Engineer: The target is a YkuD domain-containing protein from Streptomycetaceae. Its site spans several strands, the neighbouring loops and some helical surface. The binder is an antibody Fv, numbered sequentially along each chain.

The target sequence is: MTAASEKSTGCRNLVATAAVKTAVTRAYTSHNSLFRHIKPRPGQFLYGQCGDTRYAATAFELTPGATHQEQVGIQDDGSARKYFILRNGQPWAYSHSAAPFSGGCVGIPKELSRLWDNCPSE

The starting heavy and light chains are: VH: QVQLVQSGAEVKKPGASVKVSCKASGYTSKNAFYNWMRQAPGQGLEWMGWISVRSGSTTYADKFQGRVTFTLDTSISTAYMELSRLRSDDTAVYYCARNQSPEIGILEYWGQGTLVTVSS VL: DVVMTQSPLSLPVTLGQPASISCRSSQSVQSPLGVNFLHWYLQKPGQSPQLLIYLASNRFSGVPDRFSGSGSGTDFTLKISRVEAEDVGVYYCMQSIQGRMTFGQGTKLEIK

In silico complex, binder last:
């Protein structure tokens, strides 16, 4: 039996639904209007929750219909992991991108970074 | 562990161009950025832009757009900065710096600097 | 265009005394995840700049613990608890929040 305070102080790894992936993608395309034809790379969507706050991280890949500008832009952007936050009562927000080989999942709670086990150090 | 060695000092006339090299040795990664800065005599540091080692994509500070070009020769682990249409107020020490940490602005490795003097 | 403003620009300090340098940005350099993209560099006389503090408060490897960074959003501080002779030089803050960097004007620290 878990106490309610454990959910508010602990972190959980989560499996993203299609709805979550779509909402996160929309947060990024709203920030970077170059990209209209992208989706999270399969197998690279990280998702979790600590207390009432949710976190996501993903790299993106092109979908059919991508323009030449998108094909050029994705060469750097597509290798960079993007970080997202969902605060209680707010929409998903894009936070920042890491450098292409980023380590440590900067800004993600350490407990969740360990659960994701996909935050290489330098 | 990573060392950045820049090319030697240059003396140029107004209107000329200069090309400064920055060679990396030790462990180098394709997933880093070379940043270029300059420092005029008695002045502070000024960021000029960066180039992605992986893609060759560049970003230039607005002040230098149209006059500066960054390039790479990955076969010899060397980055280049070329500044054209030189003026006397381009006299400065030019630095390259390279990140290794996940954030581009965490400049862990710096070259020794290259003095470029622009005079008649 | 994020403008970084340091104060003071000149900081004479008695050896062994504390020092404090302020850095203010014209816009927030804090991301929605709460990461402050603000860094501190020291340029000792005749040398290239060197990293001291990254992401507002993290000491870089080999930096003495008498150096500390603090602040968030638009207001940041570098503190030296006890100034030593080797701390002489020019201190720069620098922001990197959107992959475009700007430096403060620099604070020259010297022993009086």
């Amino acid at each position: 039996m878990t106490a309610a305070s454990e959910k508010s102080t602990g972190c959980r790894n989560l499996v993203a639904t299609a709805a979550v992936k779509t909402a996160v993608t929309r947060a990024y395309t709203s920030h970077n209007s170059l990209f209209r034809h992208i989706k999270p790379r399969p197998g690279q969507f990280l998702y979790g929750q600590c207390g009432d706050t949710r976190y996501a991280a993903t790299a993106f890949e092109l979908t059919p219909g991508a323009t030449h500008q998108e094909q050029v832009g994705i060469q750097d952007d597509g290798s960079a992991r993007k970080y997202f936050i969902l605060r209680n009562g707010q929409p998903w927000a894009y936070s920042h991108s890491a450098a292409p080989f980023s380590g440590g999942c900067v800004g993600i709670p350490k407990e969740l970074s360990r659960l994701w086990d996909n935050c290489p150090s330098e | 562990q990573v060392q950045l060695v820049q090319s030697g000092a240059e003396v140029k006339k107004p209107g000329a161009s200069v090309k400064v090299s920055c060679k990396a040795s030790g462990y180098t990664s394709k997933n880093a950025f070379y940043n270029w800065m300059r420092q005029a005599p008695g002045q502070g540091l000024e960021w000029m832009g960066w180039i992605s080692v992986r893609s060759g994509s560049t970003t230039y500070a607005d002040k230098f757009q149209g006059r500066v070009t960054f390039t790479l020769d990955t076969s010899i682990s060397t980055a280049y900065m070329e500044l054209s249409r030189l003026r006397s107020d381009d006299t400065a020490v030019y630095y390259c710096a390279r990140n290794q940490s996940p954030e581009i602005g965490i400049l862990e490795y710096w070259g020794q600097g290259t003095l470029v003097t622009v005079s008649s | 265009d994020v403008v970084m403003t340091q104060s003071p620009l000149s900081l004479p300090v008695t050896l062994g005394q504390p020092a404090s340098i302020s850095c203010r940005s014209s816009q927030s350099v804090q991301s929605p995840l709460g990461v402050n993209f603000l860094h501190w560099y020291l340029q000792k006389p005749g040398q290239s700049p060197q990293l001291l503090i990254y992401l507002a408060s993290n000491r870089f490897s080999g930096v003495p613990d008498r150096f500390s960074g603090s602040g968030s959003g638009t207001d940041f501080t570098l503190k030296i608890s006890r100034v030593e002779a080797e701390d002489v030089g020019v201190y720069y803050c620098m922001q990197s929040i959107q992959g475009r960097m700007t430096f403060g004007q620099g604070t020259k620290l010297e022993i009086k």

How do they meet?

Analyst: Every structure and binding outcome here comes from computation, and none is measured. In CDR-L1, light Ser31, Pro32 and Leu33 gather around target Ser95, while light Val35 rests on target Val106 and light Phe37 on target His96. Heavy Ser52 and Ser55 hydrogen-bond to target Asp76, and heavy Asn31 and Pro102 meet the target loop from Ala99 to Ser102. Each step is compared with the template, the best design so far.

Engineer: Is the heavy p.Glu108Lys/light p.Pro32Thr variant expected to keep, gain or lose binding?

Analyst: It is likely to lose a great deal, so the template stays. Heavy Glu108 in CDR-H3 has no stable target contact, whereas light Pro32 lies against target Ser95 and hydrogen-bonds through its backbone to target Arg87. The variant cannot be placed reliably on the target. Either the charge reversal or the loss of proline's rigidity could be responsible.

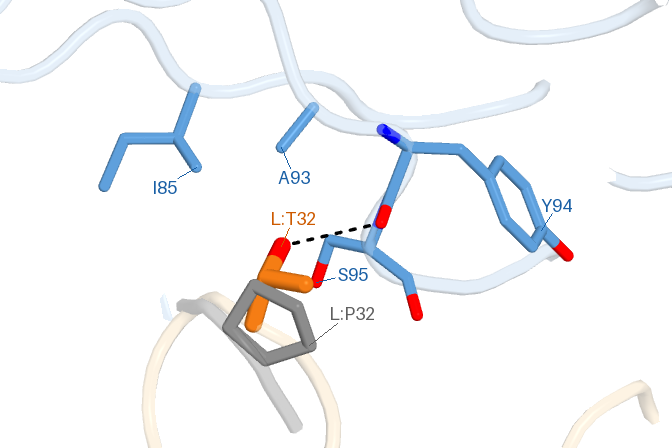
Light p.Pro32Thr, with the old side chain gray, the new one orange, and target Ile85, Ala93, Tyr94 and Ser95 blue. Only one of the repeated predictions is pictured each time, with dashes for its possible hydrogen bonds; only those that persist from model to model count as bonds in the text.

Engineer: Determine whether predicted binding rises after light p.Leu33Asn.

Analyst: No, it is predicted to fall sharply, and leucine stays. Light Leu33 nestles among target Tyr55, Tyr83, Ile85, Ser95, His96, Gly107 and Ile108, with a backbone hydrogen bond to Ser95. With asparagine, no dependable binding arrangement emerges. It is close to leucine in size, but its polar amide probably suits this largely hydrophobic pocket poorly.

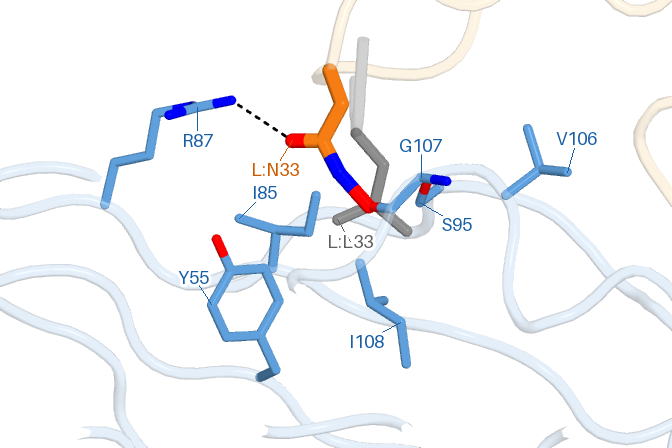
Light p.Leu33Asn among target residues including Tyr55, Ile85, Ser95 and Ile108.

Engineer: Does light p.Leu33Arg retain, exceed or fall short of the template's modelled binding?

Analyst: It falls far short in the prediction and is dropped. Leucine's pocket contacts give way to an uncertain placement. Arginine is longer and charged, and burying it among aromatic and aliphatic side chains would presumably be costly.

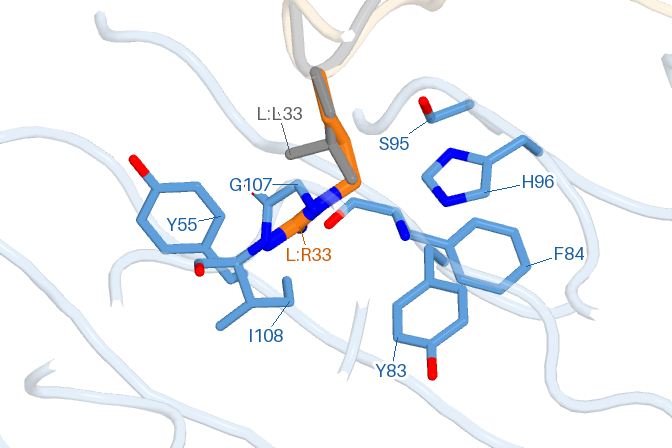
Light p.Leu33Arg laid onto the earlier design's pose, with target Tyr55, Tyr83, Phe84 and His96.

Engineer: What is expected of heavy p.Asn31Tyr/light p.Leu33Phe: binding kept, gained or lost?

Analyst: A large loss is expected, so neither carries forward. In the template, heavy Asn31 of CDR-H1 leans on target Pro100 and Phe101, and light Leu33 fills its pocket. The variant's contacts are too uncertain to describe. Phenylalanine is hydrophobic but may be the wrong shape, although the bulkier tyrosine could also be at fault.

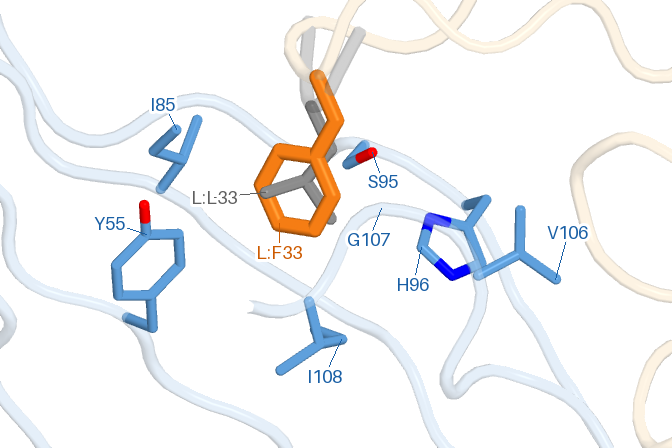
Light p.Leu33Phe beside target Tyr55, Ile85, His96 and Ile108.

Engineer: Does computed binding rise after heavy p.Ser57Arg/light p.Leu33Asp?

Analyst: No, computed binding drops steeply, and the template stands. Heavy Ser57 in CDR-H2 only grazes target Asp76, and the variant finds no trustworthy position. Putting a carboxylate into leucine's hydrophobic pocket is a plausible cause, though the arginine's share cannot be separated.

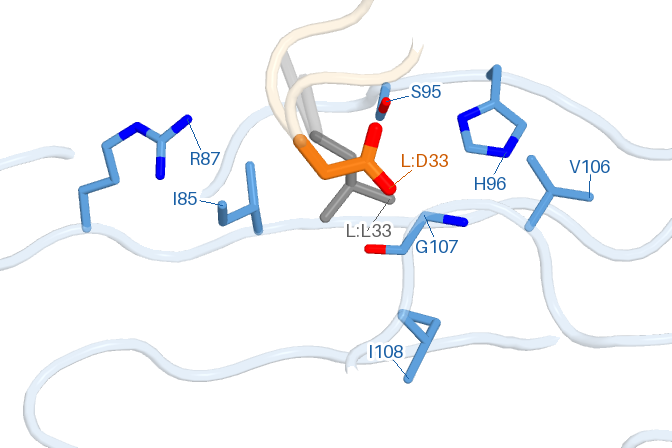
Light p.Leu33Asp laid onto the earlier design's pose, with target Ile85, Arg87, Ser95 and Ile108.

Engineer: Determine whether light p.Ser31His retains, exceeds or falls short of the template's predicted binding.

Analyst: It is predicted to fall far short, so serine remains. Light Ser31 hydrogen-bonds to target Ser95, and with histidine the complex is unresolved. The ring may be too large to make that bond without displacing CDR-L1.

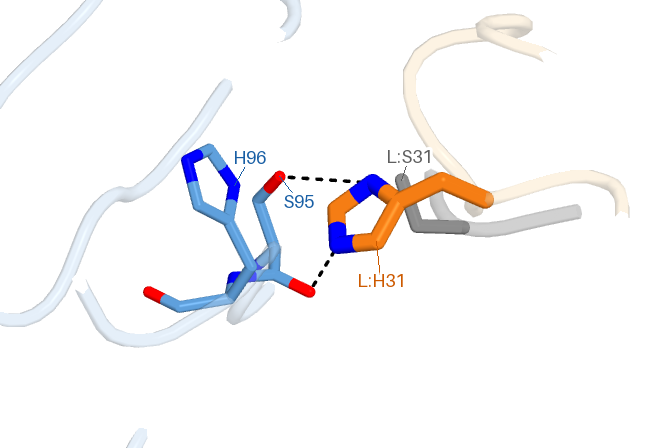
Light p.Ser31His next to target Ser95 and His96.

Engineer: Is heavy p.Ser57Asp/light p.Phe37Tyr likely to keep, gain or lose binding?

Analyst: It is likely to lose heavily, and both are set aside. The template has heavy Ser57 at the edge of target Asp76 and light Phe37 against target His96, while the variant has no credible docking. The new aspartate might repel Asp76, or the tyrosine hydroxyl might lack room.

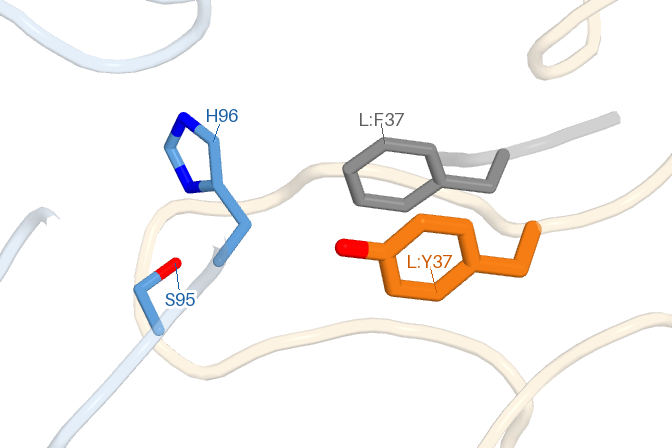
Light p.Phe37Tyr with target Ser95 and His96.

Engineer: Determine whether modelled binding rises after heavy p.Glu108Asp.

Analyst: Yes, modelled binding rises, and this becomes the template. Neither residue holds a steady target contact, so direct contacts do not explain the gain. The binder does shift on the target. Perhaps the shorter side chain, with the same charge, lets CDR-H3 settle differently.

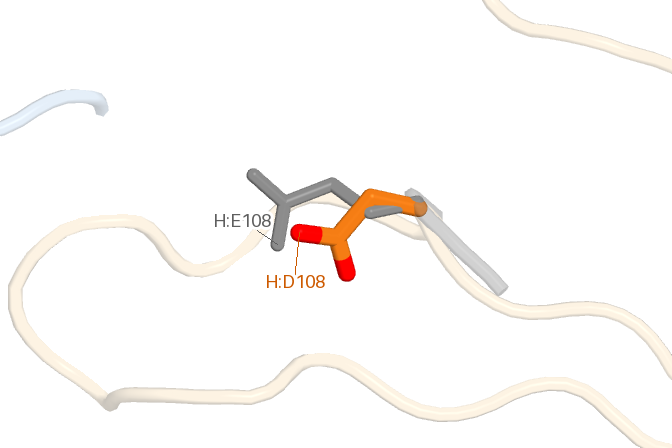
Heavy p.Glu108Asp with the old binder laid onto the new pose, and no target residue near enough to draw.

Engineer: Does heavy p.Gly105Phe/light p.Tyr54Leu retain, exceed or fall short of this template's computed binding?

Analyst: It retains about the same computed binding and is not adopted. Heavy position 105 is in CDR-H3 and light position 54 is in the framework. Neither engages the target consistently before or after, which fits the flat result.

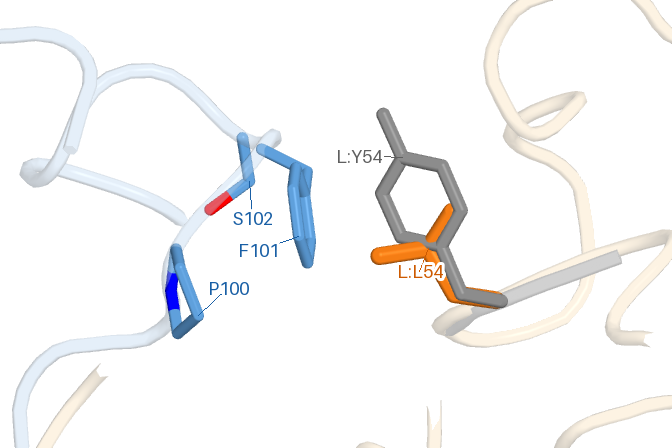
Light p.Tyr54Leu with target Pro100, Phe101 and Ser102.

Engineer: Should I expect light p.Asn58Tyr to keep, gain or lose binding?

Analyst: Expect it to keep about the same binding, which leaves the template unchanged. Light Asn58 in CDR-L2 makes no lasting contact. Tyrosine reaches farther but only brushes target Val106, apparently too lightly to matter.

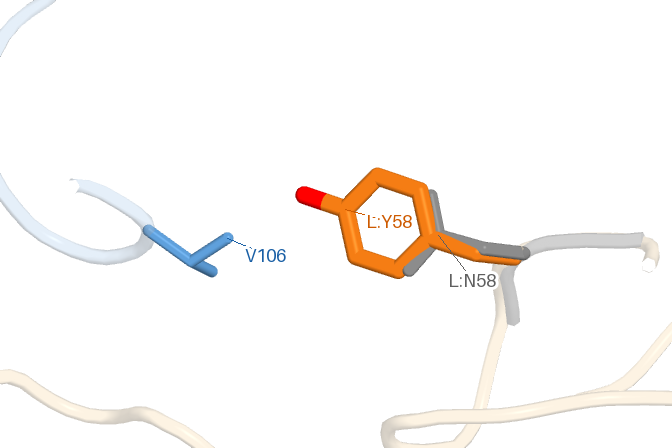
Light p.Asn58Tyr near target Val106.

Engineer: Does predicted binding rise after heavy p.Val53Pro/light p.Gly34Glu?

Analyst: Yes, it is predicted to rise, and both enter the template. Light Gly34 has no regular partner, but glutamate there forms a salt bridge with target Arg87, despite lying near the like charge of target Glu6. Heavy position 53 has no steady contact either way, though proline may stiffen CDR-H2. The binder shifts again, and heavy Asp108 now rests against target Phe101. The salt bridge is an appealing explanation, but neither substitution appears alone.

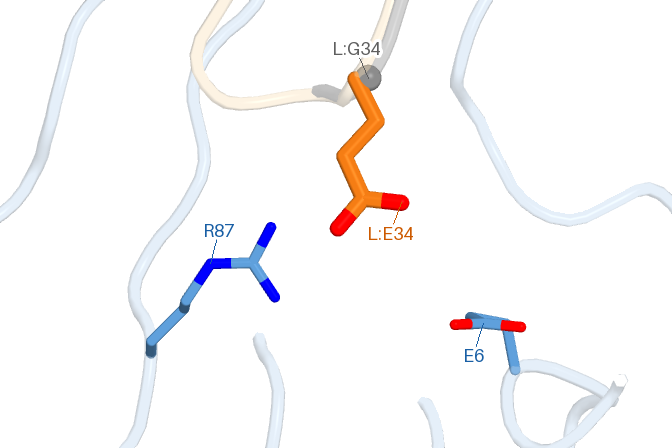
Light p.Gly34Glu with target Glu6 and Arg87.

Engineer: Determine whether heavy p.Ser52Lys/light p.Asn58Tyr retains, exceeds or falls short of the template's expected binding.

Analyst: It is expected to exceed it, and both carry forward. Heavy Ser52 hydrogen-bonds to target Asp76, whereas lysine lies along Asp76 and forms a salt bridge with target Asp77. Heavy Arg54 gives up a hydrogen bond to the backbone of target Gln75 and settles against Asp76, to which both it and heavy Ser55 gain backbone hydrogen bonds. Light Tyr58 merely skims target Ser102 and Val106. Since that tyrosine is neutral alone on an earlier template, a positive charge at this acidic patch is the likelier cause, though lysine is not isolated.

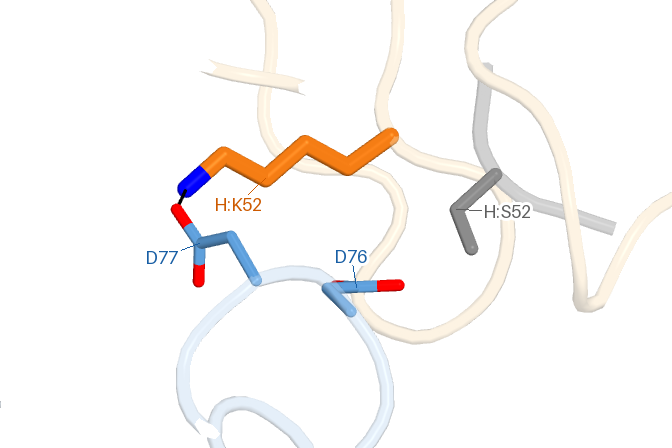
Heavy p.Ser52Lys with target Asp76 and Asp77.

Engineer: Is heavy p.Arg54Lys/light p.Leu33Trp expected to keep, gain or lose binding?

Analyst: A large loss is likely, and the template holds. Heavy Lys54 preserves arginine's contacts with target Gln75 and Asp76. Light Trp33 still occupies the pocket and reaches target Phe84, but loses the contact with target Gly107 and the backbone hydrogen bond to target Ser95. Light Ser31 also stops pressing against Ser95. This suggests that the large indole pushes CDR-L1 out of place, although a cost from lysine is not excluded.

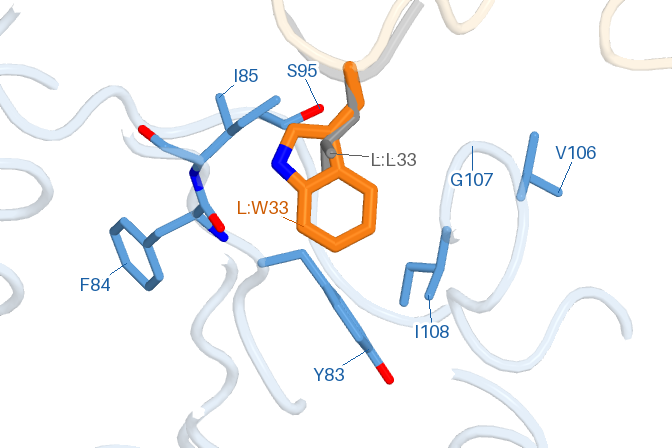
Light p.Leu33Trp among target Tyr83, Phe84, Ile85, Ser95 and Gly107.

Engineer: Determine whether computed binding rises after heavy p.Arg54Tyr/light p.Tyr54Leu.

Analyst: No, computed binding stays about flat, and neither is kept. Heavy Tyr54 lies against target Gln75 and Asp76 and keeps the backbone hydrogen bond, so those contacts seem not to need a positive charge. In this template, light Tyr54 touches target Phe101 and Ser102 and hydrogen-bonds to the Phe101 backbone. Leucine keeps only the packing against Phe101, so the lost contacts are either minor or offset by the other substitution.

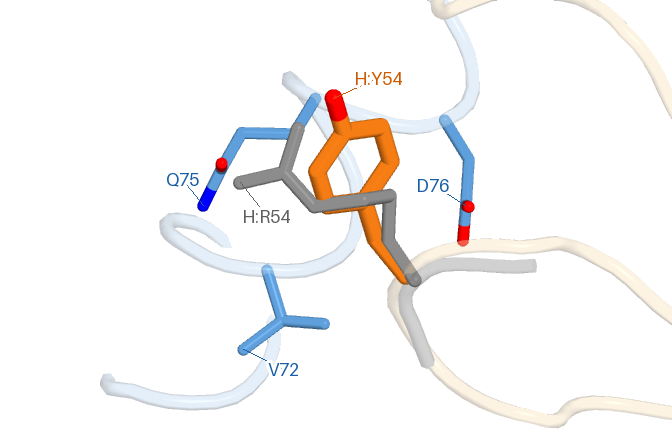
Heavy p.Arg54Tyr with target Val72, Gln75 and Asp76.

Engineer: Which design is best overall?

Analyst: It is the one carrying heavy p.Ser52Lys/p.Val53Pro/p.Glu108Asp and light p.Gly34Glu/p.Asn58Tyr. Its predicted binding is far better than the starting design's, and its interface is modelled with confidence.

Its sequence is: VH: QVQLVQSGAEVKKPGASVKVSCKASGYTSKNAFYNWMRQAPGQGLEWMGWIKPRSGSTTYADKFQGRVTFTLDTSISTAYMELSRLRSDDTAVYYCARNQSPEIGILDYWGQGTLVTVSS VL: DVVMTQSPLSLPVTLGQPASISCRSSQSVQSPLEVNFLHWYLQKPGQSPQLLIYLASYRFSGVPDRFSGSGSGTDFTLKISRVEAEDVGVYYCMQSIQGRMTFGQGTKLEIK

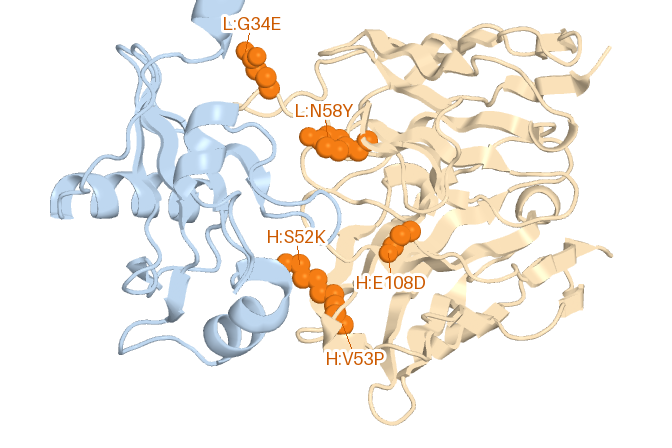
The whole final complex, with the target pale blue, the binder pale orange, and side chains that differ from the start as orange spheres.

Engineer: What does this target want from a binder?

Analyst: The predictions favor leucine at light 33, a medium-sized hydrophobic side chain for the pocket lined by target Tyr55, Tyr83, Ile85 and Ile108. Beside it, they favor a small hydrogen-bonding serine at light 31, facing target Ser95. Light Pro32 and Phe37 are prudent to keep, though the evidence comes only from paired substitutions.

They also favor complementary charges, again judging from pairs: lysine at heavy 52 toward target Asp76 and Asp77, and glutamate at light 34 toward target Arg87. Aspartate is preferred to glutamate at heavy 108, and in the final model it joins heavy Ile106 and light Tyr54 and Phe60 around target Phe101. Position 54 in each chain appears to allow some variation.

The predictions argue against histidine at light 31 and, above all, against polar, charged or aromatic replacements for light Leu33, since every variant carrying one fares far worse.